A nanobody against the double-stranded RNA-binding domain of ribonuclease 3

The starting design was a 122-residue nanobody set against the double-stranded RNA-binding (DRBM) domain of ribonuclease 3 from Clostridium kluyveri. Its CDR1 and CDR2 loops lay along a target strand, while CDR3 reached across two helical segments and the adjoining loops.

Target sequence: DYKTNLQEIVQQDGDIHIEYMLIKYEGPPHRRKFYTKVCVANNVMGSGVGYTKKESEQNAAQDALKKLKS

Starting design: QVQLQESGGGLVQPGGSLRLSCAASGYTGGIIGDNWVRQAPGEGREWVSGINGDGGATYYADSVKGRFTIARDNVKNTLYLLMDSLKSDDTAVYYCARITVNRVILRIRAYWGQGTQVTVSS

Structure prediction before any mutation:
């Protein structure tokens, strides 16, 4: 689970805040795309898109993990 | 370790402007981002603005959009907050914060300055 992995890395040594922010959604109700950003200590670290809010958050966490490891 | 020192605060009339600076020194590693956070008397801390280490994208709280500008000079290792059209509600101690990552061990650290007072009063 990408969200859990990100939390484990970020909060290893302290209470650094992670927040997922829904930026927008678009499309018809049965095919609605959700655009989400994840912030670590109020800094945008990743973004993700999905057809559910949870999917977009998982994709944002995955993006953040890739950026942390680069 | 990263050390941060804010300056540039002071007393200003409503509608006025101030430029805050945050000089950073010490080991930096990878910078995730830099932020300005403020705290008014008797209130909790309120995030004001941030700038990503990667790409320099900037972000603002709704309460300051269009009035404040965050910038970073990577040569001088200094973070700025240009505050225009100041209002009494902007009165607070302003802190800068730097979030770093050590990519070898995947450790993230947050560093904070001591704060600089901004007072907007007629």
């Amino acid at each position: 689970d990408y969200k859990t992995n990100l939390q484990e890395i970020v909060q290893q040594d302290g209470d650094i805040h992670i927040e997922y922010m829904l930026i927008k959604y678009e499309g018809p109700p049965h095919r609605r795309k959700f655009y989400t950003k994840v912030c670590v200590a109020n800094n945008v670290m990743g973004s993700g898109v999905g057809y559910t809010k949870k999917e977009s958050e998982q994709n944002a966490a995955q993006d953040a993990l890739k950026k942390l490891k680069s | 370790q990263v050390q941060l020192q804010e300056s540039g605060g002071g007393l200003v009339q409503p509608g006025g402007s101030l430029r805050l600076s945050c000089a950073a020194s010490g080991y930096t590693g990878g910078i995730i981002g830099d932020n300005w956070v403020r705290q008014a008397p008797g209130e909790g801390r309120e995030w004001v603005s941030g700038i990503n280490g990667d790409g320099g994208a900037t972000y603002y709280a709704d309460s300051v959009k269009g009035r404040f500008t965050i910038a970073r000079d990577n040569v001088k290792n200094t973070l700025y907050l240009l505050m225009d059209s100041l209002k009494s509600d902007d009165t607070a101690v302003y802190y800068c914060a730097r979030i770093t990552v050590n990519r070898v061990i995947l450790r993230i650290r947050a560093y904070w300055g001591q704060g600089t007072q901004v007072t907007v009063s007629s």

Residues are numbered sequentially along each chain, not by an antibody scheme. The binder's Asn35, Trp47, Asn52, Tyr59 and Ile99 met the target between Ala41 and Val44. Its Ile32, Val101, Leu106 and Ile108 covered a largely hydrophobic surface that included target Ile9, Val10, Met45 and Leu68. Binder Arg103 hydrogen-bonded to the backbone near the target's C-terminus, and Arg107 and Arg109 formed salt bridges with target Asp13.

All structures and effects on binding were computed, not measured, and rest on a prediction model's assessment of the interface. Each trial was built on the incumbent, the best design up to that point.

Introduced into the binder in trial 1, p.Asp54Phe left predicted affinity about the same. The CDR2 aspartate had no steady partner, whereas phenylalanine lay against target Met45 and Lys67, and binder Ile32 gained contact with target Asn43. The added packing brought no evident benefit, and the starting design remained the incumbent.

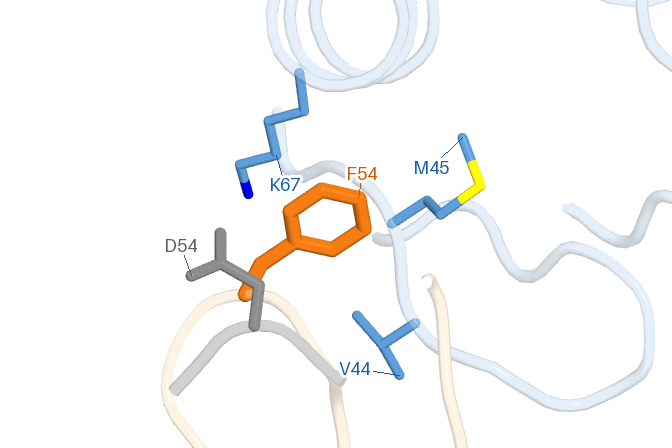
The p.Asp54Phe site with target Val44, Met45 and Lys67, showing the old side chain in gray, the new one in orange and target residues in blue. Each close-up shows one of several predicted models, with close polar atoms joined by dashes; the description keeps to bonds found in a majority of the models.

The p.Gly33Tyr mutant of trial 2 was expected to bind less avidly than the incumbent and was set aside. Gly33, in CDR1, had only grazed target Asn43, and the mutant could not be placed reliably. There may have been too little room for a ring, or the loop may have needed glycine's backbone freedom.

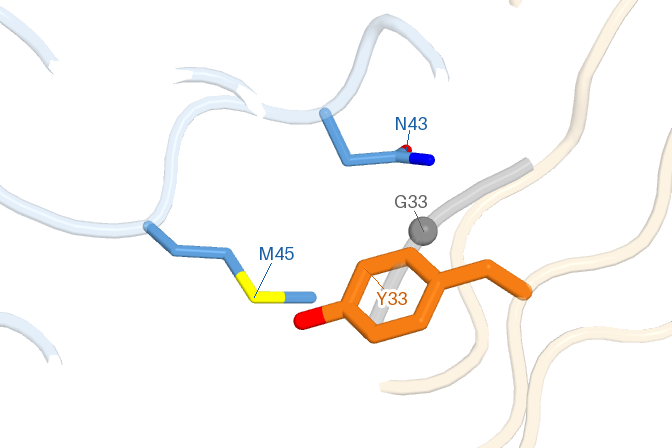
The p.Gly33Tyr site with target Asn43 and Met45.

Under p.Asn35Phe, in trial 3, predicted affinity went down, so Asn35 stayed. This CDR1 amide had hydrogen-bonded to target Asn43 and the backbone of Ala41. The mutant's pose was uncertain, but a phenyl ring can form neither bond, which offered a plausible explanation.

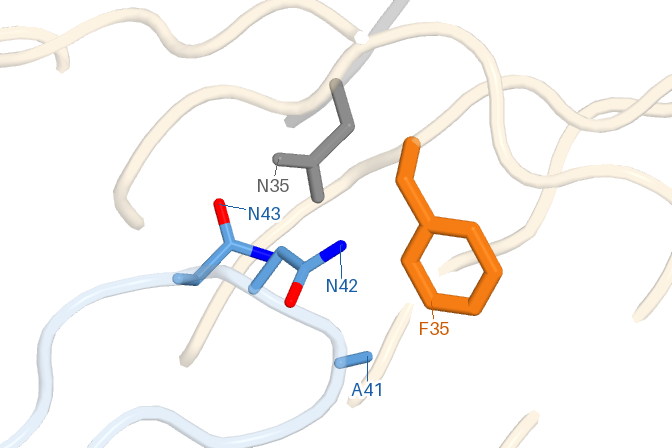
The p.Asn35Phe site with target Ala41, Asn42 and Asn43.

Introducing p.Tyr59Trp in trial 4 compromised the computed affinity, and the mutation was dropped. Tyr59, in CDR2, had rested on target Val44. No dependable pose emerged with tryptophan, whose larger ring system perhaps fitted poorly beside the strand.

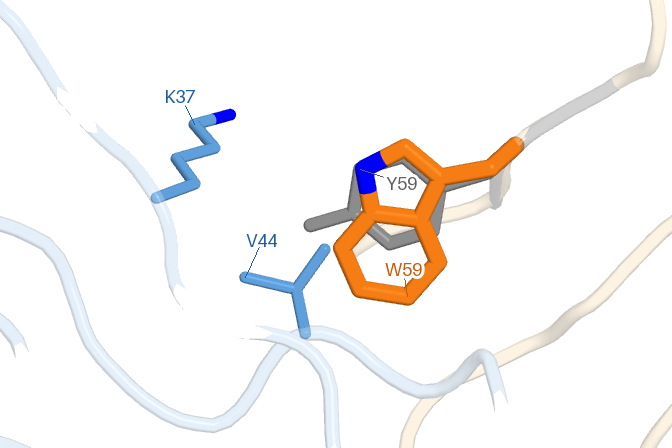
The p.Tyr59Trp variant laid onto the earlier design's pose, with target Lys37 and Val44.

The p.Asp54Phe/p.Ile108Val mutant of trial 5 was predicted to bind more avidly and became the incumbent. Phe54 reached target Met45, where aspartate had made no lasting contact. In CDR3, Val108 kept isoleucine's contacts with target Val10 and Ile16 but gave up Leu68. Target Asn43 gained packing from binder Ile32 and lost its hydrogen bond to binder Asn35. Since p.Asp54Phe alone had been neutral, the shorter side chain at 108 appeared to make the difference, at least alongside Phe54, although the contacts did not show why.

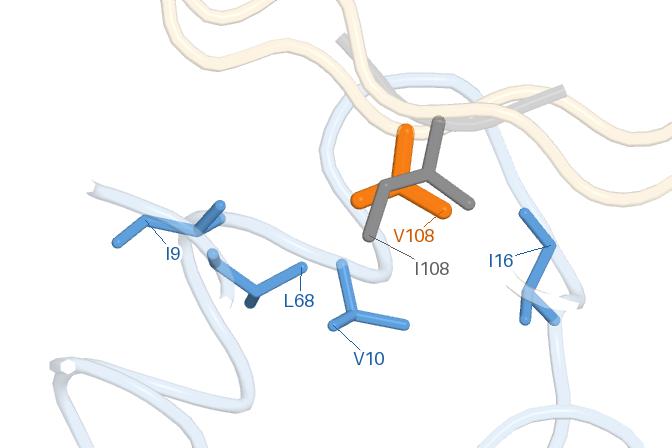
The p.Ile108Val site with target Ile9, Val10, Ile16 and Leu68.

Under p.Asn52Val, in trial 6, modelled affinity fell sharply, and the incumbent stood. Asn52, in CDR2, had hydrogen-bonded to the backbone of target Val44, and the mutant had no reliable pose. Exposed strand backbone favors a polar partner even where its side chain is hydrophobic, and valine probably left that need unmet.

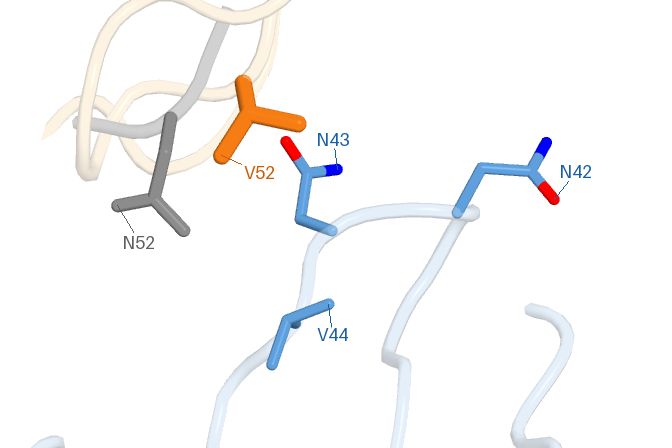
The p.Asn52Val site with target Asn42, Asn43 and Val44.

Introduced together in trial 7, p.Arg103Phe/p.Leu106Trp severely compromised predicted affinity, and neither was kept. In CDR3, Arg103 had hydrogen-bonded to the backbone of target Lys67 and Leu68 and lain against Leu68 and Ser70, while Leu106 had touched target Ile9 and Lys69. The mutant could not be positioned with confidence. Lost hydrogen bonds, added aromatic bulk or both could have been responsible.

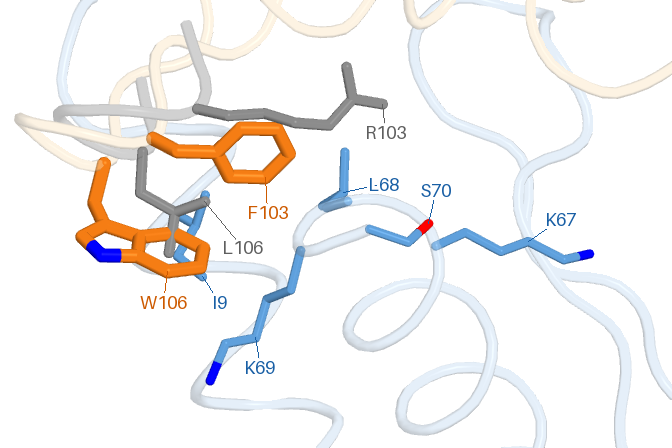
The p.Arg103Phe/p.Leu106Trp sites with target Ile9, Lys67, Leu68, Lys69 and Ser70.

The p.Arg103Gly/p.Arg109Lys mutant of trial 8 was expected to bind less avidly and was discarded. Gly103 lacked arginine's hydrogen bonds and merely brushed target Leu68 and Lys69. Further along CDR3, Lys109 skimmed target Asp13 and Ile16 without reproducing the salt bridge to Asp13, despite keeping the positive charge. Arginine's guanidinium group suits both carboxylates and the free carbonyls at a helix end, so either loss may have mattered.

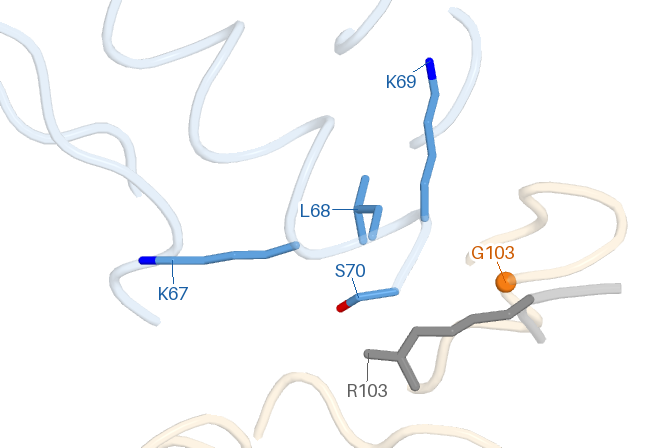
The p.Arg103Gly site with target Lys67, Leu68, Lys69 and Ser70.

Under p.Phe54Tyr, in trial 9, computed affinity held about steady, and Phe54 was retained. Tyrosine preserved the contact with target Met45 and added a hydrogen bond to the backbone of Lys67, while binder Arg107 gained packing against target Gln12. The new bond may only have repaid the cost of removing water from its partners.

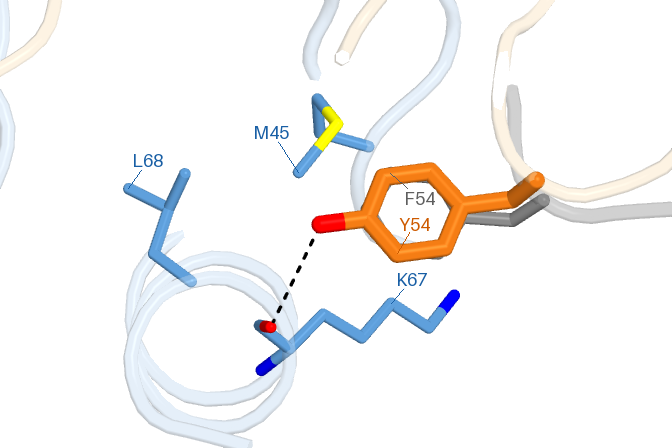
The p.Phe54Tyr site with target Met45, Lys67 and Leu68.

Placed in the binder in trial 10, p.Ile99Thr improved predicted affinity and was carried forward. Both side chains touched target Ala41 from the start of CDR3, but with threonine present, binder Asn35 gained hydrogen bonds to target Asn43 and the backbone of Ala41. A smaller, more polar residue may have let this amide-rich part of the interface settle.

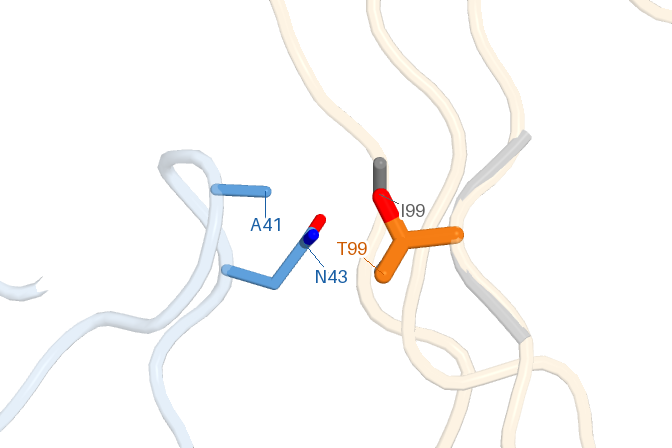
The p.Ile99Thr site with target Ala41 and Asn43.

The p.Leu106Arg mutant of trial 11 was predicted to bind far less avidly and was rejected. Leucine had nestled against target Ile9, Leu68 and Lys69, whereas arginine made only glancing contact with Ile9, Gln12, Leu65 and Lys69. Binder Arg103 picked up target Lys69, but binder Ile32 and Asn35 lost their hold on target Asn43. A positive charge was probably ill suited to a hydrophobic patch bordered by lysine.

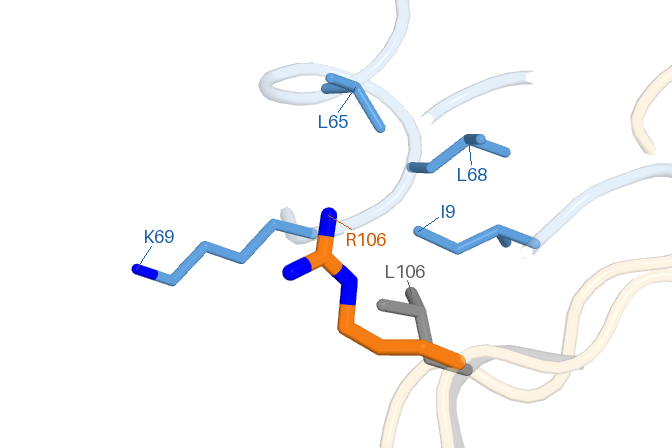
The p.Leu106Arg site with target Ile9, Leu65, Leu68 and Lys69.

Under p.Tyr59Arg, in trial 12, modelled affinity went up, giving a new incumbent. Arginine kept tyrosine's contact with target Val44 and added a hydrogen bond to the backbone of Asn42, and binder Thr99 gained one to target Asn43. Unlike the rigid tryptophan tried earlier, a flexible chain with a polar tip seemed able to lie along the strand and also reach the backbone.

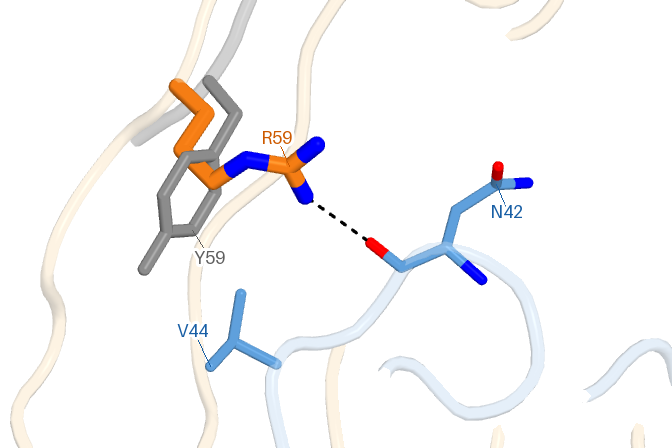
The p.Tyr59Arg site with target Asn42 and Val44.

Introduced in trial 13, p.Phe54Leu roughly conserved predicted affinity, and the incumbent was unchanged. Phenylalanine had lain against target Met45 and Lys67, while leucine found no consistent partner. As in trial 1, packing at this position appeared to contribute little.

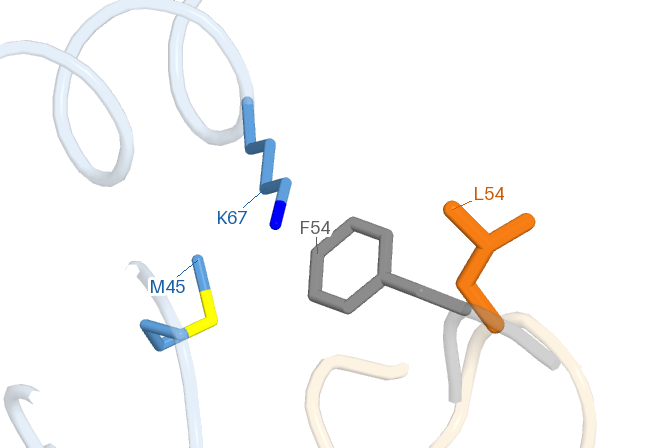
The p.Phe54Leu site with target Met45 and Lys67.

The p.Gly55Asp mutant of trial 14 was expected to bind more avidly than the incumbent and replaced it. Neither residue at this CDR2 position made steady contact with the target, so the contacts did not explain the gain. An effect on the loop's shape was one possibility.

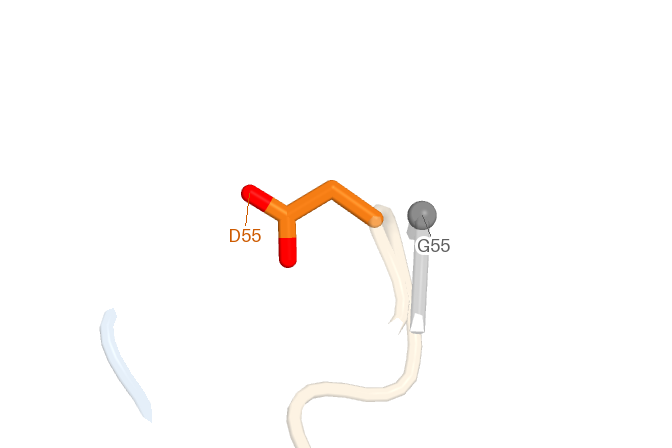
The p.Gly55Asp site, with no target residue close enough to be drawn.

Under p.Gly33Arg/p.Arg107Gly, in trial 15, predicted affinity dropped steeply, and the pair was set aside. Gly33 had lightly touched target Asn43, while Arg107, in CDR3, had lain against target Gln12 and Asp13, with a hydrogen bond to the former and a salt bridge to the latter. No trustworthy pose was obtained. Crowding at 33 and the loss of a polar anchor at 107 were both plausible causes, and the trial could not separate them.

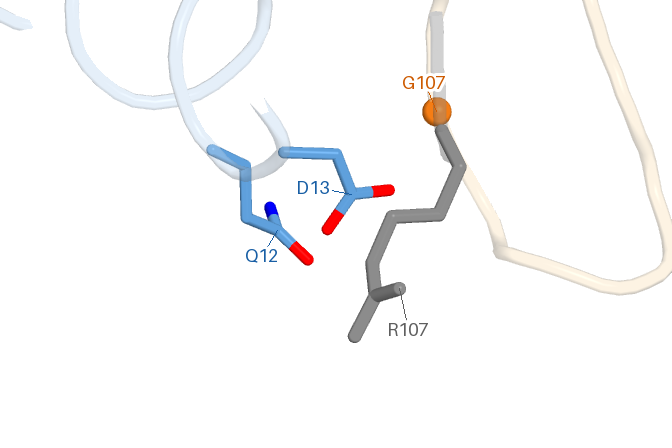
The p.Arg107Gly site in the variant laid onto the earlier design's pose, with target Gln12 and Asp13.

Introducing p.Phe54Tyr/p.Arg109Pro in trial 16 greatly compromised computed affinity, and the incumbent stayed. Phe54 had contacted target Met45 and Lys67, and Arg109 target Asp13, but the mutant's placement was unresolved. Tyrosine had been tolerated in an earlier background, so suspicion fell on proline, which removes a charge and constrains the backbone, though it was not tested alone.

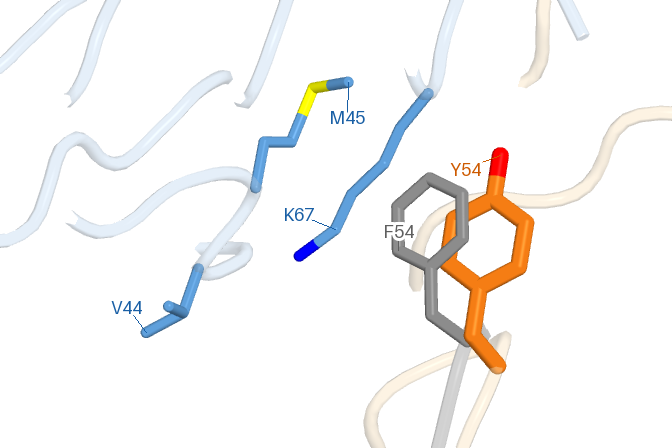
The p.Phe54Tyr site in the variant laid onto the earlier design's pose, with target Val44, Met45 and Lys67.

The p.Asn35Leu mutant of trial 17 was predicted to bind less avidly and was not kept. Leucine exchanged the hydrogen bond to target Asn43 for packing against Asn42, and binder Arg59 lost contact with target Val44. Because leucine is much closer to asparagine in size than phenylalanine is, the two results together suggested a need for polarity here.

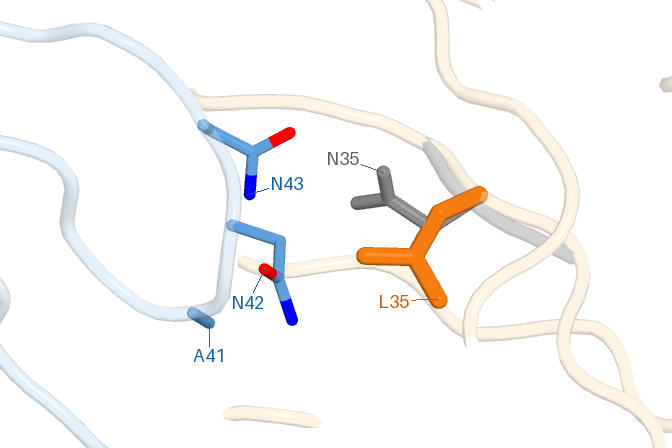
The p.Asn35Leu site with target Ala41, Asn42 and Asn43.

The best design overall was that of trial 14, carrying p.Asp54Phe/p.Gly55Asp/p.Tyr59Arg/p.Ile99Thr/p.Ile108Val. Its interface was modelled with confidence, and its predicted binding was far better than that of the starting design.

Final design: QVQLQESGGGLVQPGGSLRLSCAASGYTGGIIGDNWVRQAPGEGREWVSGINGFDGATRYADSVKGRFTIARDNVKNTLYLLMDSLKSDDTAVYYCARTTVNRVILRVRAYWGQGTQVTVSS

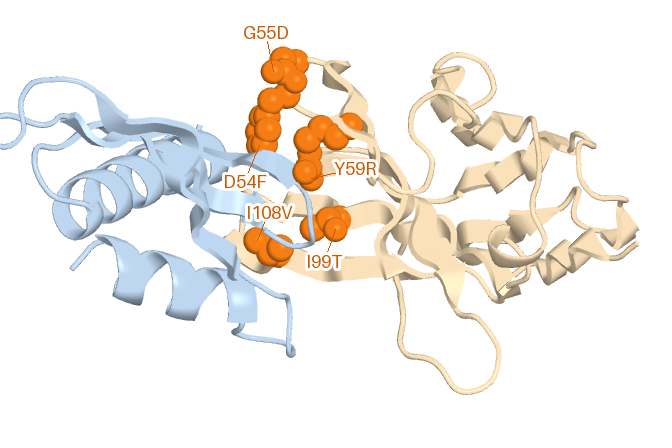
The whole final complex, with the target in pale blue, the binder in pale orange and the side chains that differ from the start as orange spheres.

Along the target's Ala41 to Val44 stretch, the predictions favored hydrogen-bonding side chains on the binder: asparagine at 35 and 52, arginine at 59 and threonine at 99, with glycine kept at 33. Against the hydrophobic surface of the helices they favored modest aliphatic residues, leucine at 106 and valine at 108. On either side they favored keeping arginines, at 103 for the target's C-terminal backbone and at 107 and 109 for target Asp13, although these were changed only in double mutants. Binder position 54 tolerated several side chains, and aspartate was preferred to glycine at 55 without steady target contact. The changes to avoid, on these predictions, were hydrophobic replacements for the two asparagines, bulk at 33, tryptophan at 59, positive charge at 106 and probably proline at 109.